Mutating a nanobody against a SnoaL-like protein

The target is a SnoaL-like domain-containing protein from Alphaproteobacteria.

Target sequence: MSIRDDLQGLWNIYVAAYRTGDAAGCAALFAEDAELHSPYAPPARGRAAIEALHRVWTQDGGGADKQLTIVKASGSGDLAWSLAVYSEGEAAGEGTSLTVFERQAGGNWLIRMCSLNSSDPHTGG

Starting nanobody, numbered sequentially along the chain: EVQLVESGGGLVQPGGSLRLSCAASGFTFSKFDMSWVRQAPGKGLEWIGTIGPRGTTYYNPSLKSLVTISRDNSKNTLYLQMNSLRAEDTATYYCAAGGKGYWSNAIRFLKYWGQGTTVTVSS

In silico complex, binder last:
């Protein structure tokens, strides 16, 4: 299996958790010291802050239509990255994510740094 | 075609109460977060609060004691109840739909906007 397929597998687990409002499940795919930077909120630093942000994003049934598909990915040794497109249906935003992953001692990948751009017309750049 | 139409604005005395309505059409109202935003004369936009599809609310902390947001999904209508109004609550009040941000970022990604209704608090 390619690095792209491995990382898409991780994102599929993330999307399933996101769609069901499982904020802890989303955050569990991030390293303890990971960061999520987005135009939607102040930076979330650390797994606990990332979980709190996902509680907000998925509350009240939000994110039920979440999708995320890798466009490009590559890796070397214990580091990898993906460029993906995301969407959340008609009600929410869409854009791209650039994510750096670290391979853990057990061989699994976790997200170390995630950066989102929005392609919504109201983002202001 | 999406439309959000605010109503219920007007002149009210200090200490008074006012209920604003926002009629929505052209999208699946019951799936959208809905927000109220205001703009005082000569000032920037101020987020008031947001209500989710199933009624969960969160508010700008500085306004929380003064406002209540509700929605009726069977009527595609969003409401803002304002109490104990003060002169500084004079503003144009906008209904807005969608978005993913909260607090200072809540306004940036609101997808659909109404034209606003003006509230003037004056004796």
């Amino acid at each position: 299996m390619s690095i792209r397929d491995d990382l898409q597998g991780l994102w599929n687990i993330y999307v399933a958790a996101y769609r069901t409002g499982d904020a802890a499940g989303c955050a569990a795919l991030f390293a303890e010291d990971a960061e999520l930077h987005s135009p939607y909120a102040p930076p979330a630093r650390g797994r606990a802050a990332i979980e709190a942000l996902h509680r907000v994003w998925t509350q009240d049934g939000g994110g039920a239509d979440k999708q995320l598909t890798i466009v490009k990915a590559s890796g070397s040794g214990d580091l990898a990255w993906s460029l993906a497109v995301y969407s959340e249906g008609e009600a929410a935003g869409e854009g791209t994510s650039l994510t750096v992953f670290e391979r853990q001692a057990g061989g699994n990948w976790l997200i170390r740094m995630c950066s989102l751009n929005s392609s919504d017309p109201h983002t202001g750049g | 075609e999406v439309q959000l139409v605010e109503s219920g604005g007007g002149l009210v005395q200090p200490g008074g109460s006012l209920r604003l309505s926002c009629a929505a059409s052209g999208f699946t109202f019951s799936k959208f977060d809905m927000s109220w935003v205001r703009q005082a004369p000569g000032k920037g936009l101020e987020w008031i609060g947001t209500i989710g599809p199933r009624g969960t609310t969160y508010y700008n902390p500085s306004l929380k004691s003064l406002v209540t947001i509700s929605r009726d999904n069977s009527k595609n209508t969003l409401y803002l109840q304002m109490n104990s109004l003060r002169a500084e609550d004079t503003a144009t009040y906008y209904c807005a739909a969608g978005g993913k941000g909260y607090w200072s970022n809540a306004i940036r990604f609101l997808k659909y906007w109404g034209q606003g209704t003006t509230v003037t608090v004056s004796s």

All structures and binding effects described here are computed predictions rather than measurements.

1. The first candidate carries G101D in CDR3, where the binder's glycine only grazes target Tyr40. This variant will presumably bind more weakly than the parent sequence, here the starting design. No reliable pose emerges, so the cause is uncertain, but the loop may need glycine's small size or flexibility.

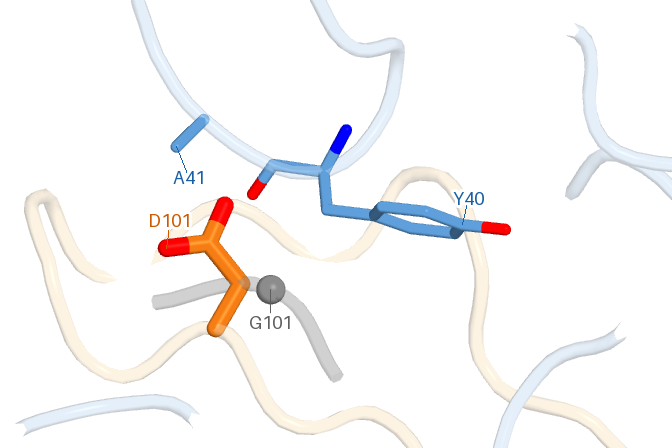
G101D beside target Tyr40 and Ala41, with the old side chain gray, the new one orange and target residues blue. These views use one predicted model apiece and draw its polar contacts as dashes; the discussion ignores those that don't recur across predictions.

2. F32V/K100Y/L110Y alters CDR1 and CDR3. Binder Phe32 rests on target Glu90 and Ala91, while Leu110 has no steady partner. Binder Lys100 lies against target Tyr40 and Trp57, hydrogen-bonds to Tyr18 and forms a salt bridge with Glu88, despite the target's nearby Lys66. With these mutations, the complex is predicted to form far less readily. Its geometry is unresolved, and the loss of lysine's charge is only one possible cause.

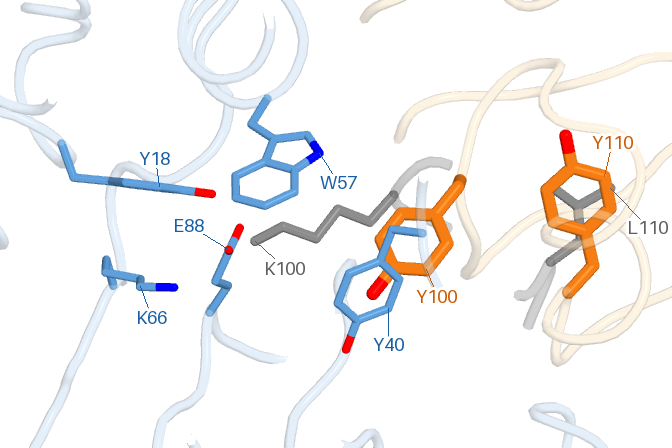
K100Y/L110Y overlaid on the parent's pose, with target Tyr18, Tyr40, Trp57 and Glu88.

3. F32K/N105Y/L110Y again replaces binder Phe32 and Leu110, together with CDR3 Asn105, which touches target Tyr40 and hydrogen-bonds to the Pro39 backbone. The predicted call is far worse, and the binder cannot be placed with confidence. Tyrosine may be too bulky for the asparagine's site, though the mutations cannot be judged separately.

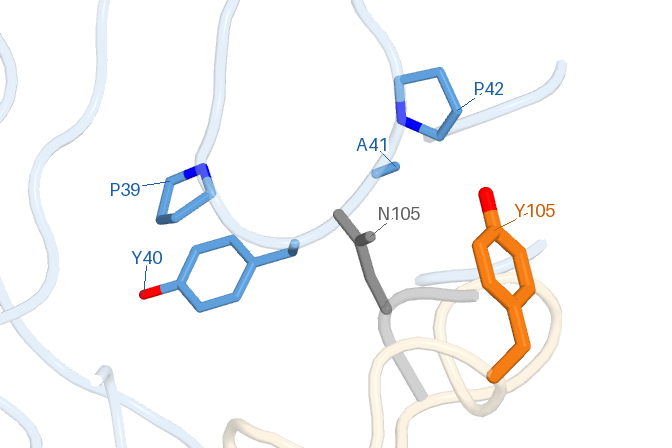
N105Y overlaid on the parent's pose, with target Pro39 through Pro42.

4. P53N/N105D/L110M changes CDR2 Pro53, which leans on target Asp60, along with binder Asn105 and Leu110. Carrying these mutations, the binder is expected to be impaired in binding. No dependable structure explains why, but aspartate ordinarily cannot donate a side-chain hydrogen bond as Asn105 does to the target backbone.

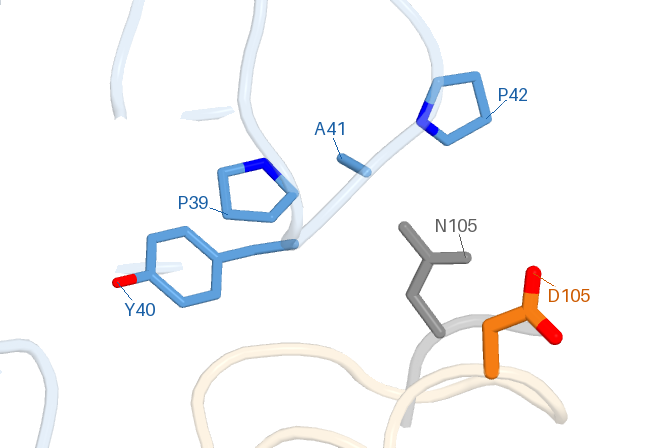
N105D beside target Pro39, Tyr40, Ala41 and Pro42.

5. G52D adds an acidic side chain to CDR2, where the glycine just brushes target Asp60. This candidate will presumably bind far more weakly than the parent sequence. Its contacts are unresolved, although repulsion between neighbouring carboxylates is a reasonable inference.

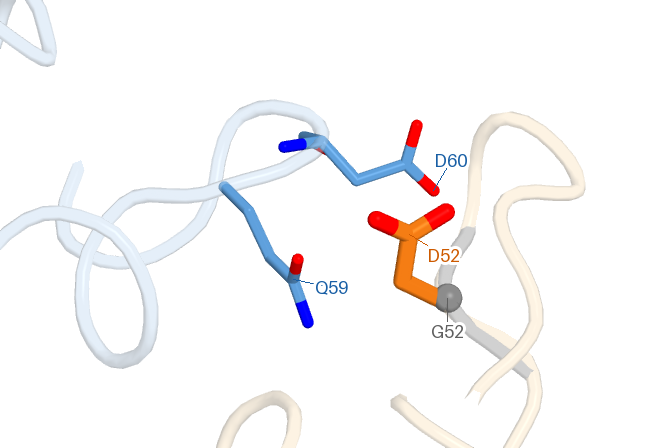
G52D overlaid on the parent's pose, with target Gln59 and Asp60.

6. F32W/P53K/R54H enlarges the binder's ring beside target Glu90 and Ala91 and replaces two residues touching target Asp60. One of them, Arg54, also hydrogen-bonds to that aspartate through its own backbone. The complex is predicted to form less readily, so the starting design remains the parent sequence. Without a trustworthy pose, the loss cannot be traced to any one contact.

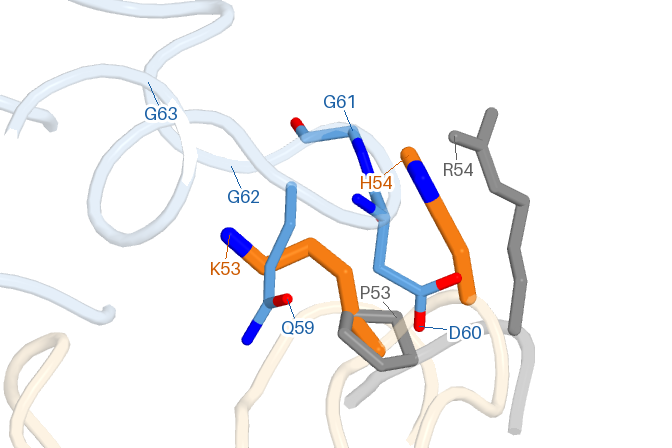
P53K/R54H overlaid on the parent's pose, with target Gln59 through Gly63.

7. G52K puts a long, basic side chain in place of the binder glycine that skims target Asp60. The predicted call is far better, and this candidate becomes the parent sequence. Lys52 lies along target Gln59 and Asp60 and hydrogen-bonds to the Val56 backbone. Elsewhere, binder Gly99 gains a backbone-to-backbone hydrogen bond with target Ala91, and binder Phe109 reaches target His122, while binder Pro53 leaves Asp60. The opposite effects of lysine and aspartate suggest that position 52 benefits from a charge complementary to Asp60.

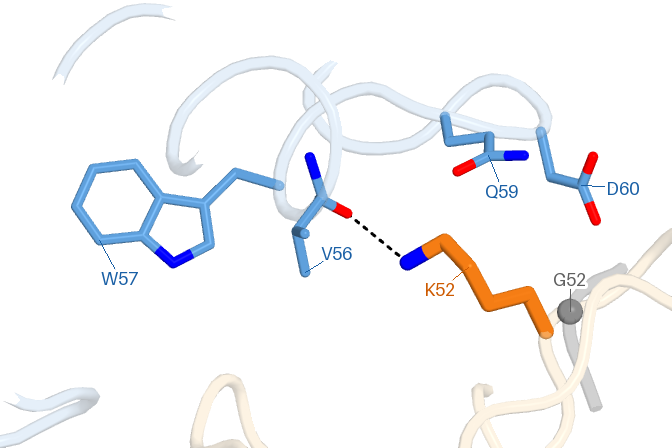
G52K with target Val56, Trp57, Gln59 and Asp60.

8. Y102V shrinks a CDR3 tyrosine that now touches target Val56 and Trp57 and shares a backbone hydrogen bond with target Tyr40. Carrying it, the binder is improved in predicted binding, and the mutation joins G52K in the parent sequence. Val102 keeps only the Val56 contact, but binder Trp103 gains target Ala41 and Pro42, and binder Pro53 returns to Asp60. Binder Thr56 loses its hydrogen bond to Asp60, and binder Asn105 its packing against Pro39 and Tyr40. A compact hydrophobic residue may let the loop settle more comfortably, though this mixed exchange does not clearly explain the gain.

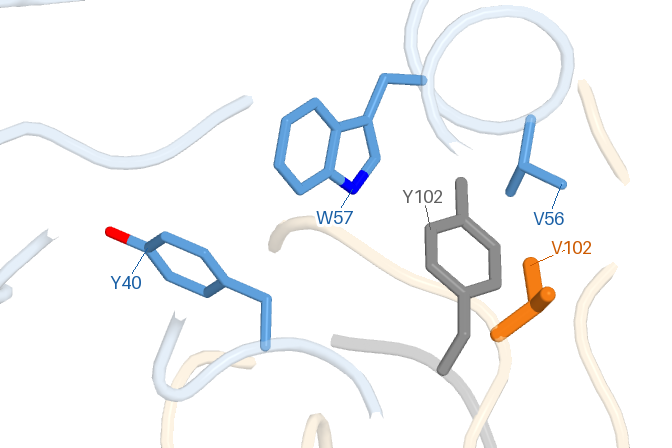
Y102V with target Tyr40, Val56 and Trp57.

9. Y58K/G99D/K111Q changes three hydrogen-bonding residues. CDR2 Tyr58 bonds to target Gln59 and touches Val56, while CDR3 Gly99 pairs with the backbone of target Ala91. CDR3 Lys111 bonds to the backbone of target Glu90 and, through its own backbone, to His122. The complex is expected to form far less readily, and no convincing pose results. Adding an acid and removing a base near Glu90 may be unfavourable, but no mutation is isolated.

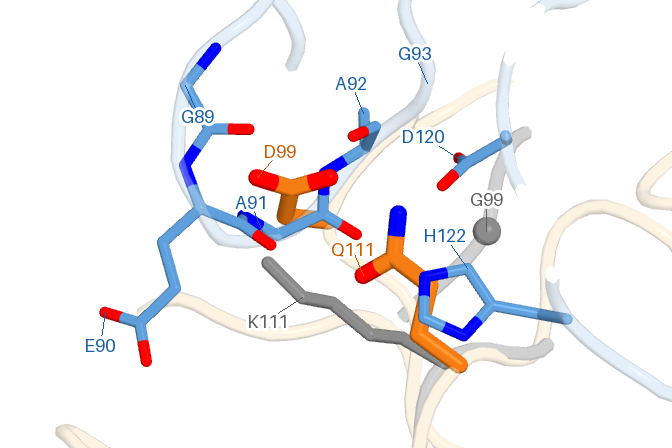
G99D/K111Q overlaid on the parent's pose, with target Glu90, Ala91 and His122.

10. G99W places a large ring on the binder glycine paired with target Ala91. This candidate will presumably bind far more weakly than the parent sequence. Trp99 touches target Tyr40, Ala92, Gly93 and Asp120, and binder Thr28 gains hydrogen bonds to Glu90, but the Ala91 bond disappears. Binder Pro53, Asn105 and Phe109 also lose target Asp60, Ala41 and Ser118, respectively. The added bulk probably shifts the binder out of a better fit.

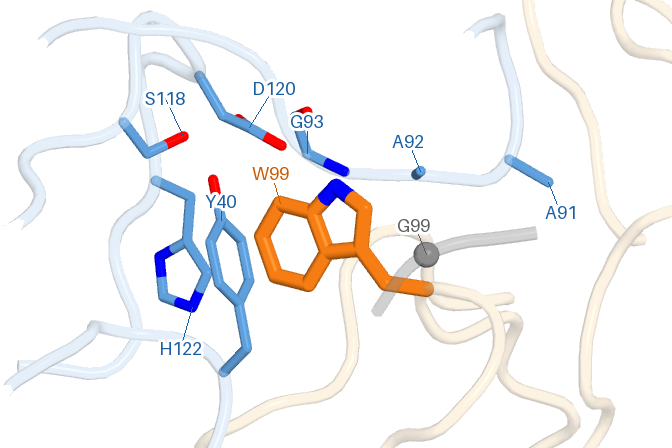
G99W with target Tyr40, Ala91, Ala92, Gly93 and Asp120.

11. F32R exchanges the binder's ring on target Glu90 and Ala91 for a flexible, positive side chain. The predicted call is far worse, with no well-defined complex. The likely lesson is that ring packing matters more here than a possible salt bridge to the neighbouring glutamate.

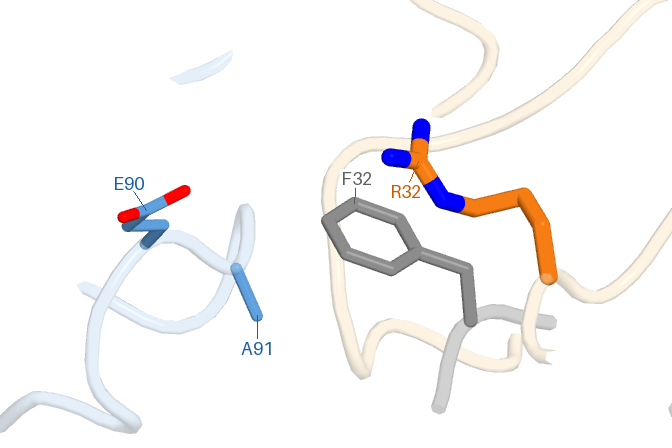
F32R beside target Glu90 and Ala91.

12. P53R/R54K/W103G changes two binder residues touching target Asp60 and removes a CDR3 ring lying against target Ala41, Pro42, Leu53 and Val56. So altered, the binder is greatly improved in predicted binding, and all three mutations enter the parent sequence. Arg53 contacts target Asp60 and Gly61, Lys54 preserves its predecessor's interactions, and Gly103 has no lasting contact. Binder Thr56 gains hydrogen bonds to Asp60 and binder Asn105 regains Tyr40, while some contacts to target Gln59 and Glu90 lapse. Extra positive charge near Asp60, a more flexible CDR3, or both could be responsible.

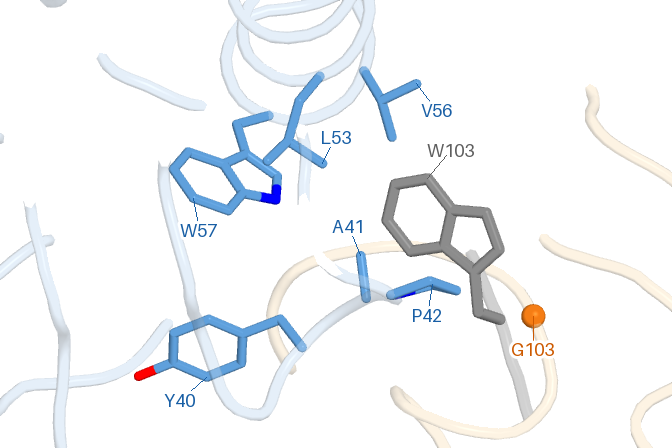
W103G with target Ala41, Pro42, Leu53 and Val56.

13. R53S/K100R/N105T replaces binder Arg53 on target Asp60 and Gly61, Lys100 in its aromatic site beside Glu88, and Asn105 on Tyr40 and Ala41. This candidate will presumably bind far more weakly than the parent sequence. Ser53 and Thr105 hydrogen-bond to the target backbone at Asp60 and Tyr40, respectively. Arg100 keeps the salt bridge and reaches target Tyr86, but lacks the Tyr18 hydrogen bond. That loss, or the charge removed at position 53, may outweigh the new contacts.

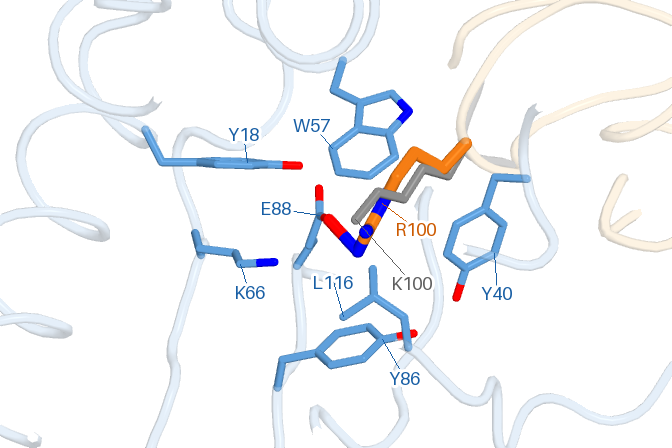
K100R with target Tyr18, Tyr40, Trp57, Tyr86 and Glu88.

14. R53K/K100W/F109L revisits binder Arg53 and Lys100 and trims CDR3 Phe109, which sits against target Pro39, Tyr40 and Ser118. The complex is predicted to form far less readily, and its arrangement is uncertain. Tryptophan cannot form a salt bridge with target Glu88, a plausible cause, although the other mutations may contribute.

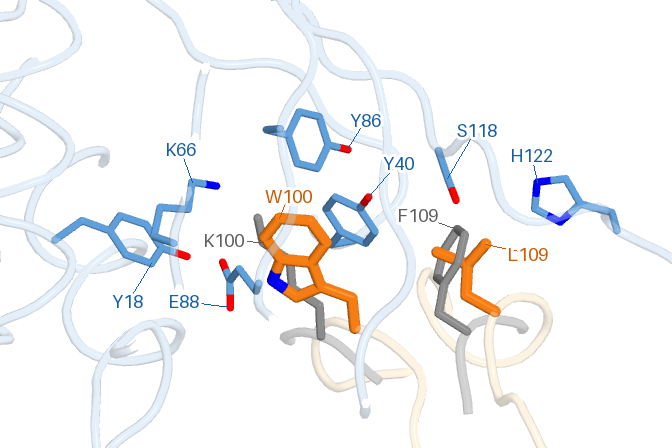
K100W/F109L with target Tyr18, Tyr40, Glu88 and Ser118.

15. K52N shortens and neutralizes the binder lysine that runs along target Gln59 and Asp60 to the Val56 backbone. The predicted call is far worse, and the parent sequence stands. Asn52 hydrogen-bonds to Asp60 instead, while binder Arg53 loses its packing there and Lys54 and Gly55 lose their backbone bonds. Gains at binder Tyr58 and Lys111 apparently cannot compensate, suggesting that lysine's reach and charge help seat the whole CDR2 loop.

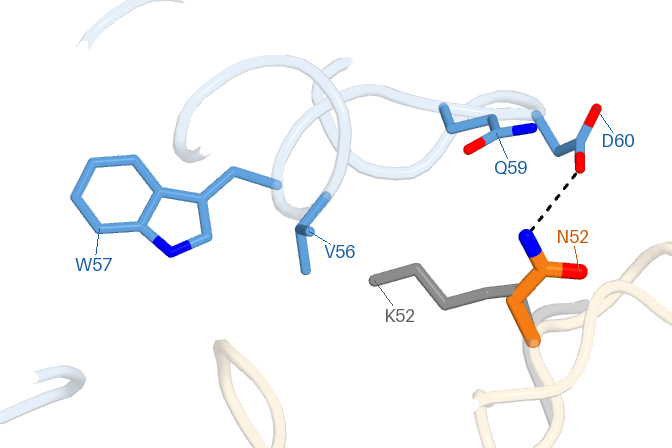
K52N with target Val56, Trp57, Gln59 and Asp60.

The best design overall is candidate 12, carrying G52K/P53R/R54K/Y102V/W103G. It is predicted to bind far better than the starting nanobody, through a confidently modelled interface.

Final sequence: EVQLVESGGGLVQPGGSLRLSCAASGFTFSKFDMSWVRQAPGKGLEWIGTIKRKGTTYYNPSLKSLVTISRDNSKNTLYLQMNSLRAEDTATYYCAAGGKGVGSNAIRFLKYWGQGTTVTVSS

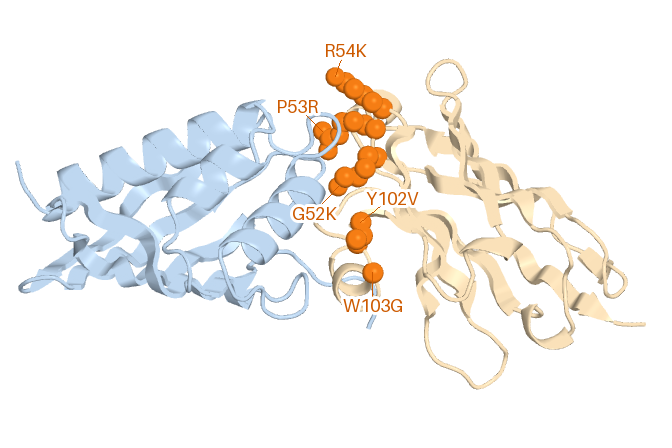
The whole final complex, with the target pale blue, the binder pale orange and side chains that differ from the start as orange spheres.

The predictions favour a basic CDR2 gathered around target Asp60. Binder Lys52 has the clearest support, while Arg53 and Lys54 are supported only jointly with Gly103. Binder residues 54 to 56 supply hydrogen bonds to that aspartate.

Elsewhere on the binder, they favour a compact hydrophobic residue at 102 against target Val56, and glycine at 99 and 101. Phenylalanine suits position 32, against target Glu90 and Ala91. Binder Lys100, which engages target Tyr18 and Glu88, appears worth keeping, as do binder Asn105 and Phe109 around target Tyr40, although these three are changed only in combinations. The predictions argue against aspartate at 52 or 101, asparagine at 52, bulk at 99 and arginine at 32.